The target is 2-amino-4-hydroxy-6-hydroxymethyldihydropteridine pyrophosphokinase, a folate biosynthesis enzyme, from Bacteroidota.

Target sequence: MEQVYLGLGSNLGDRSANLEEAISQITTEVGELISSSSVMETPAWGFLGPPFFNKVIKIKTKLNPIELLQSLKGIEKKMGRLTKTKVEDGKPVYADRLIDIDILIYGFHEIESEELTIPHPAMLQRDFVMIPLREIVDEETWEWINRTQ

The starting binder, a 75-residue minibinder: GLTPEERTVLDYSIQLDEGAPGPRAYLEMMREEGADISDEEFEEYEAEMEAWKAEMDRLLKKYPKKIEKYKKLLQ

The predicted pose of the binder on its target:
């Protein structure tokens, strides 16, 4: 079992509900939720788009890094689908479930491959990651990422 | 100070000045980088982002002097 930190972000639709649904699917398919940060709202960077809600969670998983990546991509894909799930004022309403899930830290492993870089590249420069991460990260992991980065 | 709405408009105006890509260009970049976005999802995401952008453009016209003032204070 490995302890893993994930970054979650959503800037479309009901952003809080998207984060909660992603955590629910992670808990069902990926591993046990250990802790969850507060939500941080930040502007979109690098494109003209709505602001993000961001959160960091800690999980415990049996999945190796590649299995974890593929499972999280599956969750993103399932949540990104648009369906006619509501009717308001006699009109169909499409639910938008866009979610970004990033692997930030996977145990004390450094991984660099075509598919995956862990610890996540440039996370130390991103307040929308580091502030919520600081809320929940254990001291040993915090010391480790600051030595290796 | 700025209300939350005005802060959002300020952030939008800064990104607009910096030449940040618009909704379609951004979604195309995501797809080229491997994001699994169907044609239907692309159209719906683009529509939501364009509606948001249109509202930001409208609000920017509503607060032009206040937004310009605060942009200069950040320089």
């Amino acid at each position: 079992m490995e302890q893993v930190y994930l970054g979650l972000g959503s800037n479309l639709g009901d952003r809080s509900a998207n984060l909660e649904e992603a955590i629910s699917q992670i808990t069902t398919e990926v591993g046990e939720l250990i802790s969850s940060s507060s939500v941080m709202e930040t502007p979109a960077w690098g494109f003209l788009g709505p602001p993000f809600f961001n959160k960091v969670i800690k999980i415990k998983t049996k999945l190796n890094p590649i299995e974890l990546l593929q499972s999280l991509k599956g969750i993103e894909k399932k949540m990104g689908r648009l369906t006619k799930t509501k009717v308001e004022d006699g009109k169909p309403v499409y639910a938008d479930r866009l979610i970004d899930i990033d692997i930030l830290i996977y145990g004390f492993h450094e991984i660099e491959s075509e598919e995956l870089t862990i610890p996540h590249p440039a996370m130390l420069q991103r307040d929308f990651v580091m502030i919520p991460l600081r809320e929940i990260v254990d001291e040993e992991t915090w010391e480790w990422i600051n030595r290796t980065q | 100070g700025l209300t939350p709405e005005e802060r959002t408009v300020l952030d939008y105006s800064i990104q607009l000045d910096e030449g940040a890509p618009g909704p379609r260009a951004y979604l195309e970049m995501m797809r080229e980088e491997g994001a699994d976005i169907s044609d239907e999802e692309f159209e719906e995401y683009e529509a939501e982002m364009e509606a948001w952008k249109a509202e930001m453009d409208r609000l920017l016209k509503k607060y032009p002097k206040k937004i310009e003032k605060y942009k200069k204070l950040l320089q």

The site consists mostly of loops. The binder's first two helices and their connecting loop meet the target stretch from P43 to L48. Its third helix lies against target L12, G49 to P51, G80 to L82, Y94, D96 and L98. All structures and effects here are computed predictions, and none is measured. Each design makes its changes to the current lead, initially the starting binder, and is compared with it.

Does the Q15L+Y26I+D36K variant lose affinity for the target?

Prediction: Yes, a great deal, and no reliable pose emerges. Leucine cannot make Q15's side-chain hydrogen bond to the target A44 backbone, and isoleucine removes the ring resting on target F47. D36K replaces a salt bridge to target K77 with like charges. Any of these could contribute.

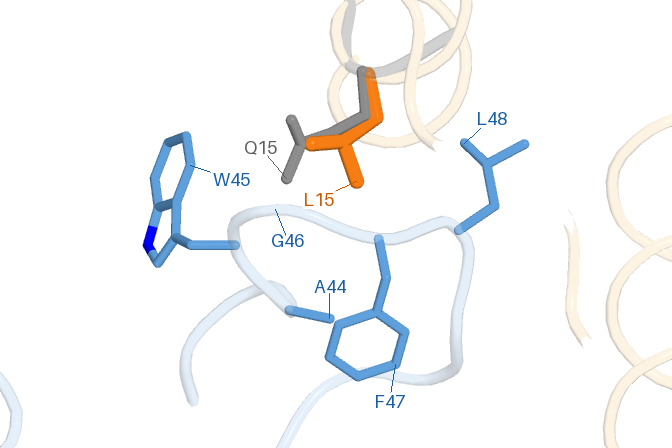
Q15L overlaid on the earlier pose near target A44 and W45, with the old side chain gray, the new one orange and target residues blue. Each close-up shows one of several predicted models, with close polar atoms joined by dashes; the discussion ignores those that don't recur across predictions.

How is the favourability of binding affected by Y26F+E44K+W52F?

Prediction: It drops sharply, leaving the pose uncertain. Position 26 loses its hydroxyl, the charge beside target L82 and Y94 is reversed, and a smaller ring replaces the tryptophan covering target G49, P50 and P51. Prolines pair well with broad aromatic faces, so that shrinkage may matter.

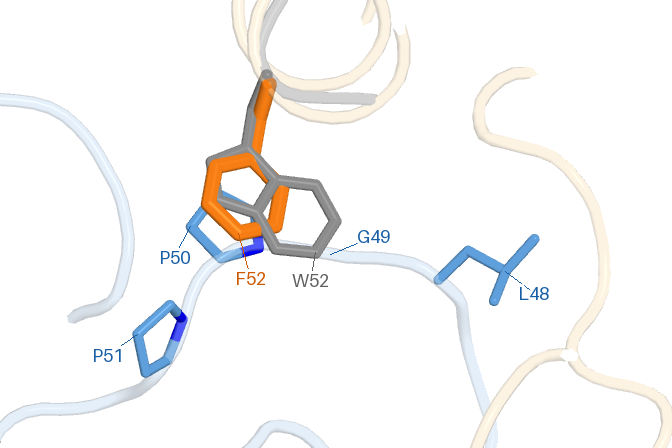
W52F overlaid on the earlier pose beside target G49, P50 and P51.

What is the binding outcome of G22M+E41L+E48F?

Prediction: A large reduction, with no dependable placement. Binder E41 and E48 hydrogen-bond to the backbones of target R81 and G13, respectively, which their hydrophobic replacements cannot do. Methionine also adds bulk where a loop glycine grazes target L48.

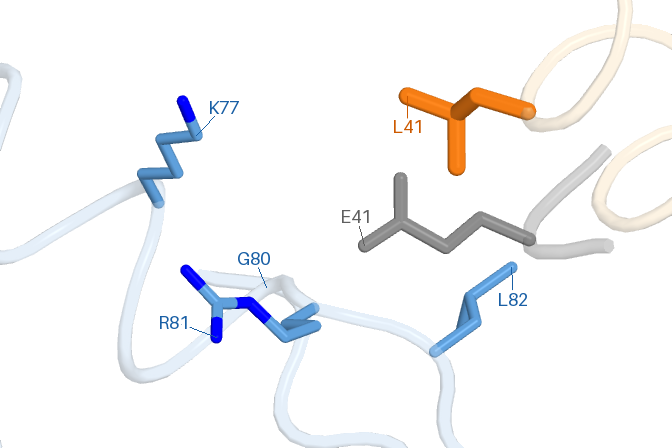
E41L beside target G80, R81 and L82.

Does Y12F+A20D+E44D reduce the binder's affinity?

Prediction: Yes, severely, and the pose is unresolved. A20D puts a charge against hydrophobic target F47 and L48, a plausible cost. The other changes remove a hydroxyl near target L48 and shorten the reach toward target L82.

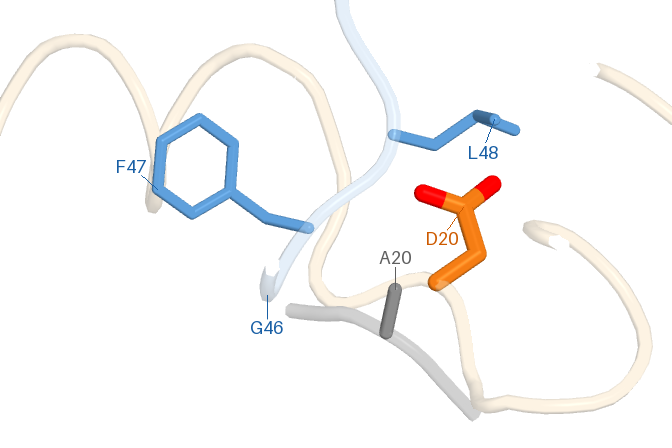
A20D beside target F47 and L48.

What happens to binding with M29Q+A35I+I37F?

Prediction: It likely goes up. None of the three original residues has a steady target contact. Now binder F37 rests against target L98 and I35 brushes target E76, while Q29 stays out of contact. Binder M49 also gains target P50. Extra hydrophobic burial probably helps, though no change is isolated. This design becomes the current lead.

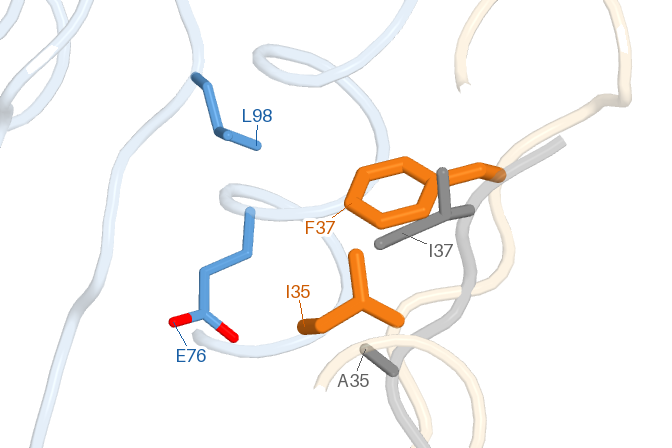
I37F and A35I with target L98 and E76.

What does F37R+E44D do to the interaction?

Prediction: It loosens it greatly, and no convincing pose remains. Arginine puts a charge where the ring meets target L98, which seems a poor match. However, E44D near target L82 has now appeared in two large losses and may share responsibility.

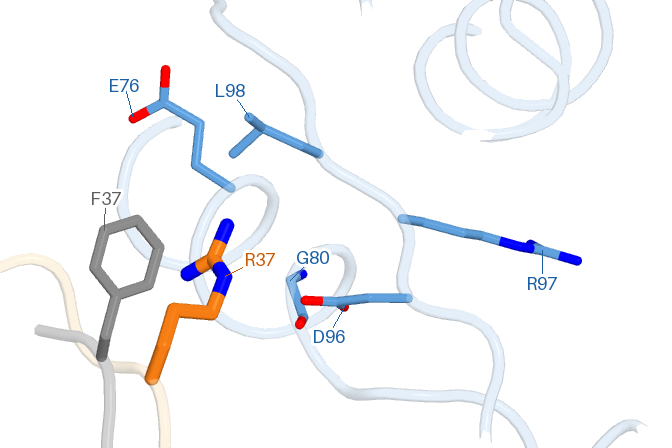
F37R near target G80, R97 and L98.

Does the G22V+Y45W+E48R variant lose affinity?

Prediction: Yes, heavily, and its position is unclear. Binder Y45 sits among target L12, D96 and L98 and hydrogen-bonds to the target G80 backbone, so tryptophan may not fit. Valine restricts the glycine loop. Arginine could in principle pair with target D96, but any such benefit fails to carry this combination.

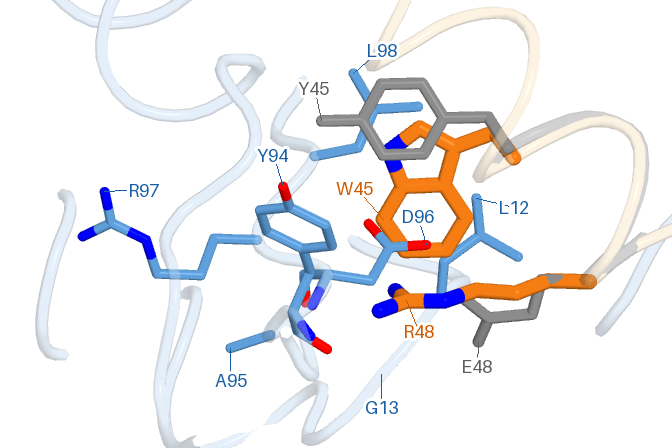
Y45W and E48R overlaid on the earlier pose near target L12, D96 and L98.

How is the favourability of binding affected by D11Y+E41M?

Prediction: It goes down. Binder Y11 keeps the contacts with target P43 and W45. M41 touches target L82 and D96 but loses glutamate's hydrogen bond to the L82 backbone. Binder Q15 and Y45 also lose bonds to the target backbone, and E44 leaves target L82. New hydrophobic contact apparently does not make up for these losses.

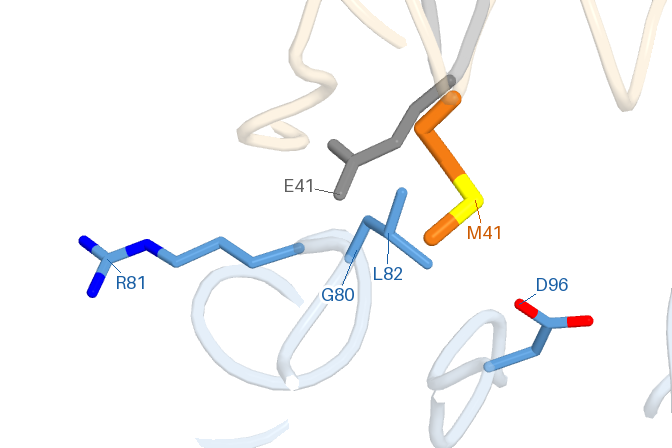
E41M near target R81, L82 and D96, with the old binder overlaid on the new pose.

What is the binding outcome of A20M+M30I+E48Y?

Prediction: A steep reduction, without a trustworthy pose. Methionine may crowd alanine's spot against target F47 and L48, and isoleucine adds branching near target L98 and D100. Tyrosine is the second ring at binder position 48, beside target L12, to accompany a large loss.

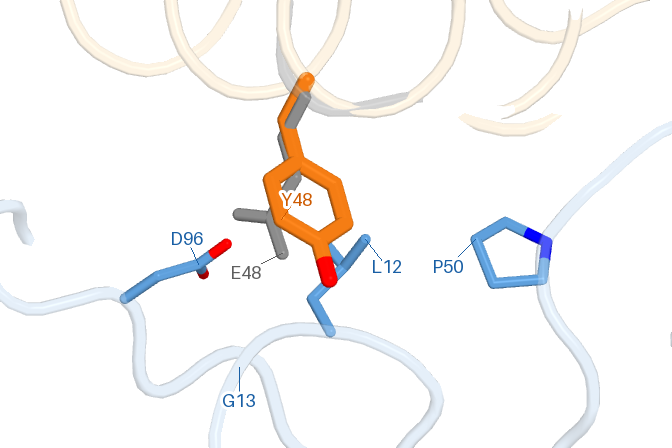
E48Y near target L12, G13 and D96.

Does Y12W+Y26F+E41D reduce the binder's affinity?

Prediction: Yes, greatly, and the binder has no settled placement. The ring against target L48 grows, the ring against target F47 again loses its hydroxyl, and the acid bonded to target L82 shortens. These modest changes offer no clear single cause.

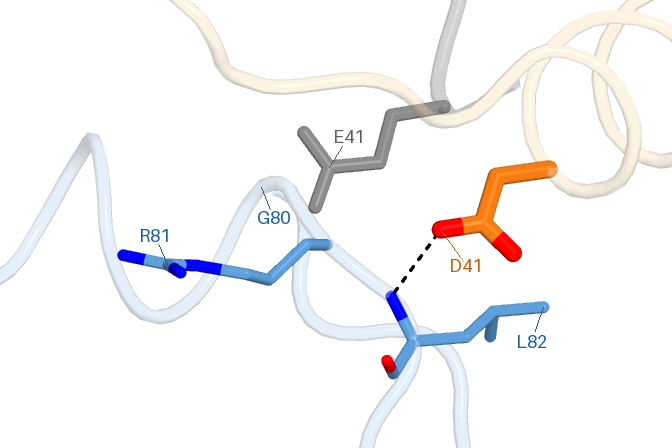
E41D beside target R81 and L82.

What happens to binding with L16I+P23A+E44A?

Prediction: It likely stays put, so the current lead stands. Binder I16 still meets target L48, A23 still grazes it, and A44 keeps contact with target L82. Binder Q15 loses its bond to the target G46 backbone without evident net cost. Position 44 apparently needs no charge here.

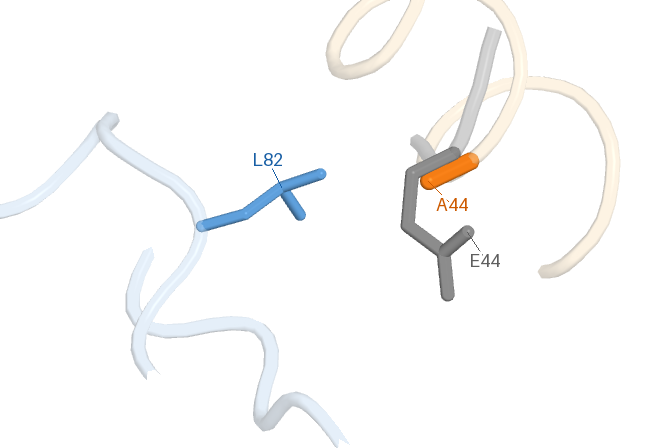
E44A beside target L82.

What does D11M+E41D+Y45S do to the interaction?

Prediction: Nothing notable, and the changes are not kept. Binder M11 retains target P43 but loses target W45. D41 preserves the bond to the target L82 backbone, so aspartate can serve here. Serine gives up most of Y45's contacts, while binder I35 gains target G80 and L98 and binder D36 gains target R81, perhaps compensating.

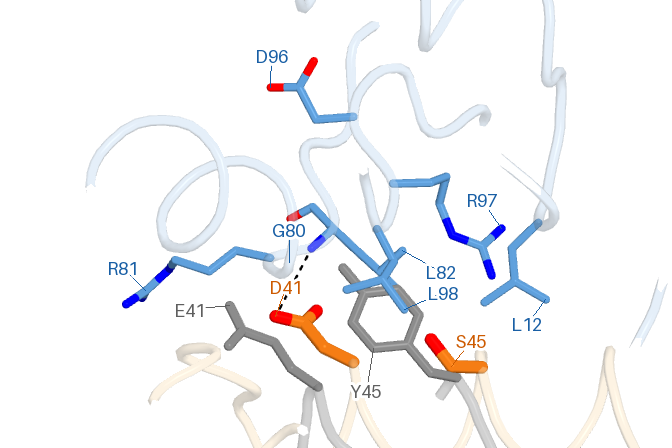
Y45S and E41D near target L12, L82 and L98.

Does the K53R+A54E variant lose affinity?

Prediction: No, it gains affinity and becomes the current lead. Lysine only skims target L48, whereas the longer arginine lies against it. Binder E54 has no steady target contact. Elsewhere, binder Y26 gains target F52 and the binder E33 backbone bonds to target K73, while binder E48 loses its bond to target G13. Fuller packing may explain the gain.

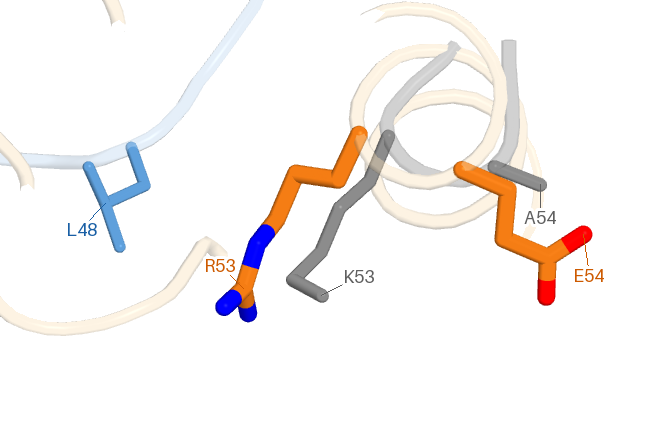
K53R and A54E, with target L48.

How is the favourability of binding affected by D11E+G22Q+M49S?

Prediction: It falls a long way, and the pose becomes unreliable. Serine removes the hydrophobic reach of binder M49 toward target L12 and P50. The acid beside target P43 lengthens, and binder G22 is again replaced, possibly straining the loop near target F47 and L48.

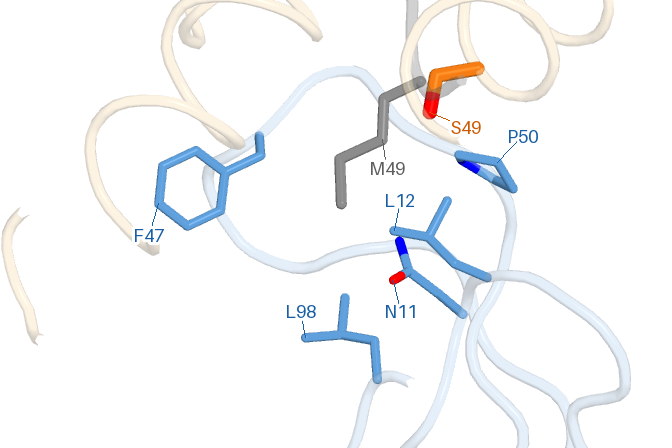
M49S near target L12 and P50.

What is the binding outcome of T8I+F42I+E48M?

Prediction: An improvement, giving a new current lead. Binder E48 sits close to the like charge of target D96. Methionine removes that repulsion and fits against both target L12 and D96, perhaps because it is neutral and more flexible than the rings tried earlier. Binder I8 now brushes target P51, and I42 has no steady target contact. Binder P23 gains target F47, F37 gains target G80, and Y26 hydrogen-bonds to target D100. The credit cannot be assigned to one change.

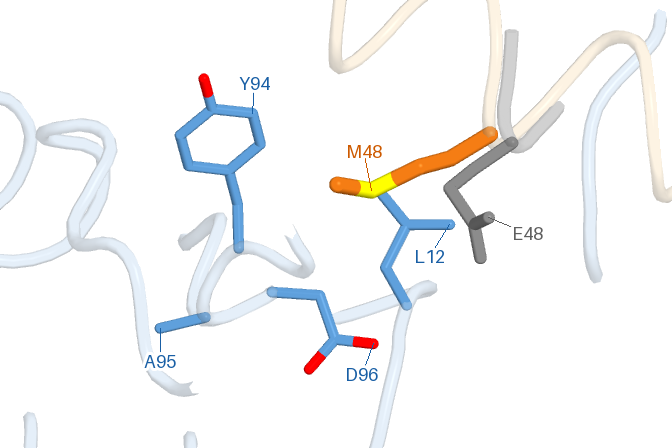
E48M beside target L12 and D96.

Does Q15M+E33Y+D36E reduce the binder's affinity?

Prediction: Yes, drastically, with no credible pose, so the changes are dropped. Methionine cannot reproduce Q15's bond to the target A44 backbone. Binder E33 and D36 bond to target K73 and K77 through their backbones, so any harm from changing those side chains is harder to explain.

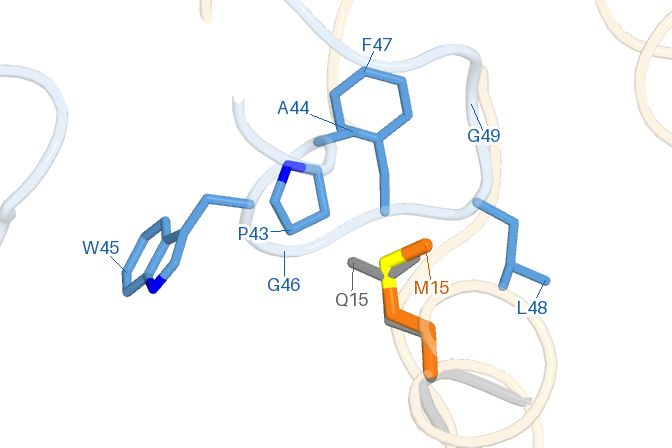
Q15M overlaid on the earlier pose near target A44, W45 and G46.

The best design overall carries M29Q+A35I+I37F, K53R+A54E and T8I+F42I+E48M. It is predicted to bind far better than the start, with a confidently modelled interface.

Final sequence: GLTPEERIVLDYSIQLDEGAPGPRAYLEQMREEGIDFSDEEIEEYEAMMEAWREEMDRLLKKYPKKIEKYKKLLQ

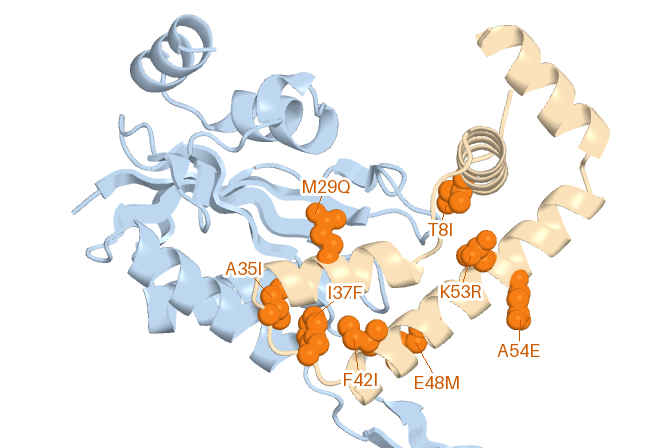
The final complex, with the target pale blue, the binder pale orange and side chains that differ from the start as orange spheres.

For this target, the predictions favor hydrophobic cover of two regions, although changes made in groups leave individual roles tentative. Target F47 and L48 are covered by binder Y12, L16, a small A20, P21, Y26 and a long R53, with W52 over the neighbouring prolines. Around target L12, G80 and L98, the favored set is an aromatic F37, Y45 and flexible methionines at 48 and 49, with I35 against nearby target E76 and K77.

They also favor retaining polar anchors: binder Q15 to the target A44 backbone, an acid at 41 to the target L82 backbone, and the Y26 hydroxyl to target D100. Binder positions 16, 23, 44 and 45 tolerate some substitutions in combination. The predictions argue against replacing binder G22, adding charge at 20 or 37, enlarging 20 or 45, shrinking 49 or 52, and placing a ring or a charge at 48 beside target D96.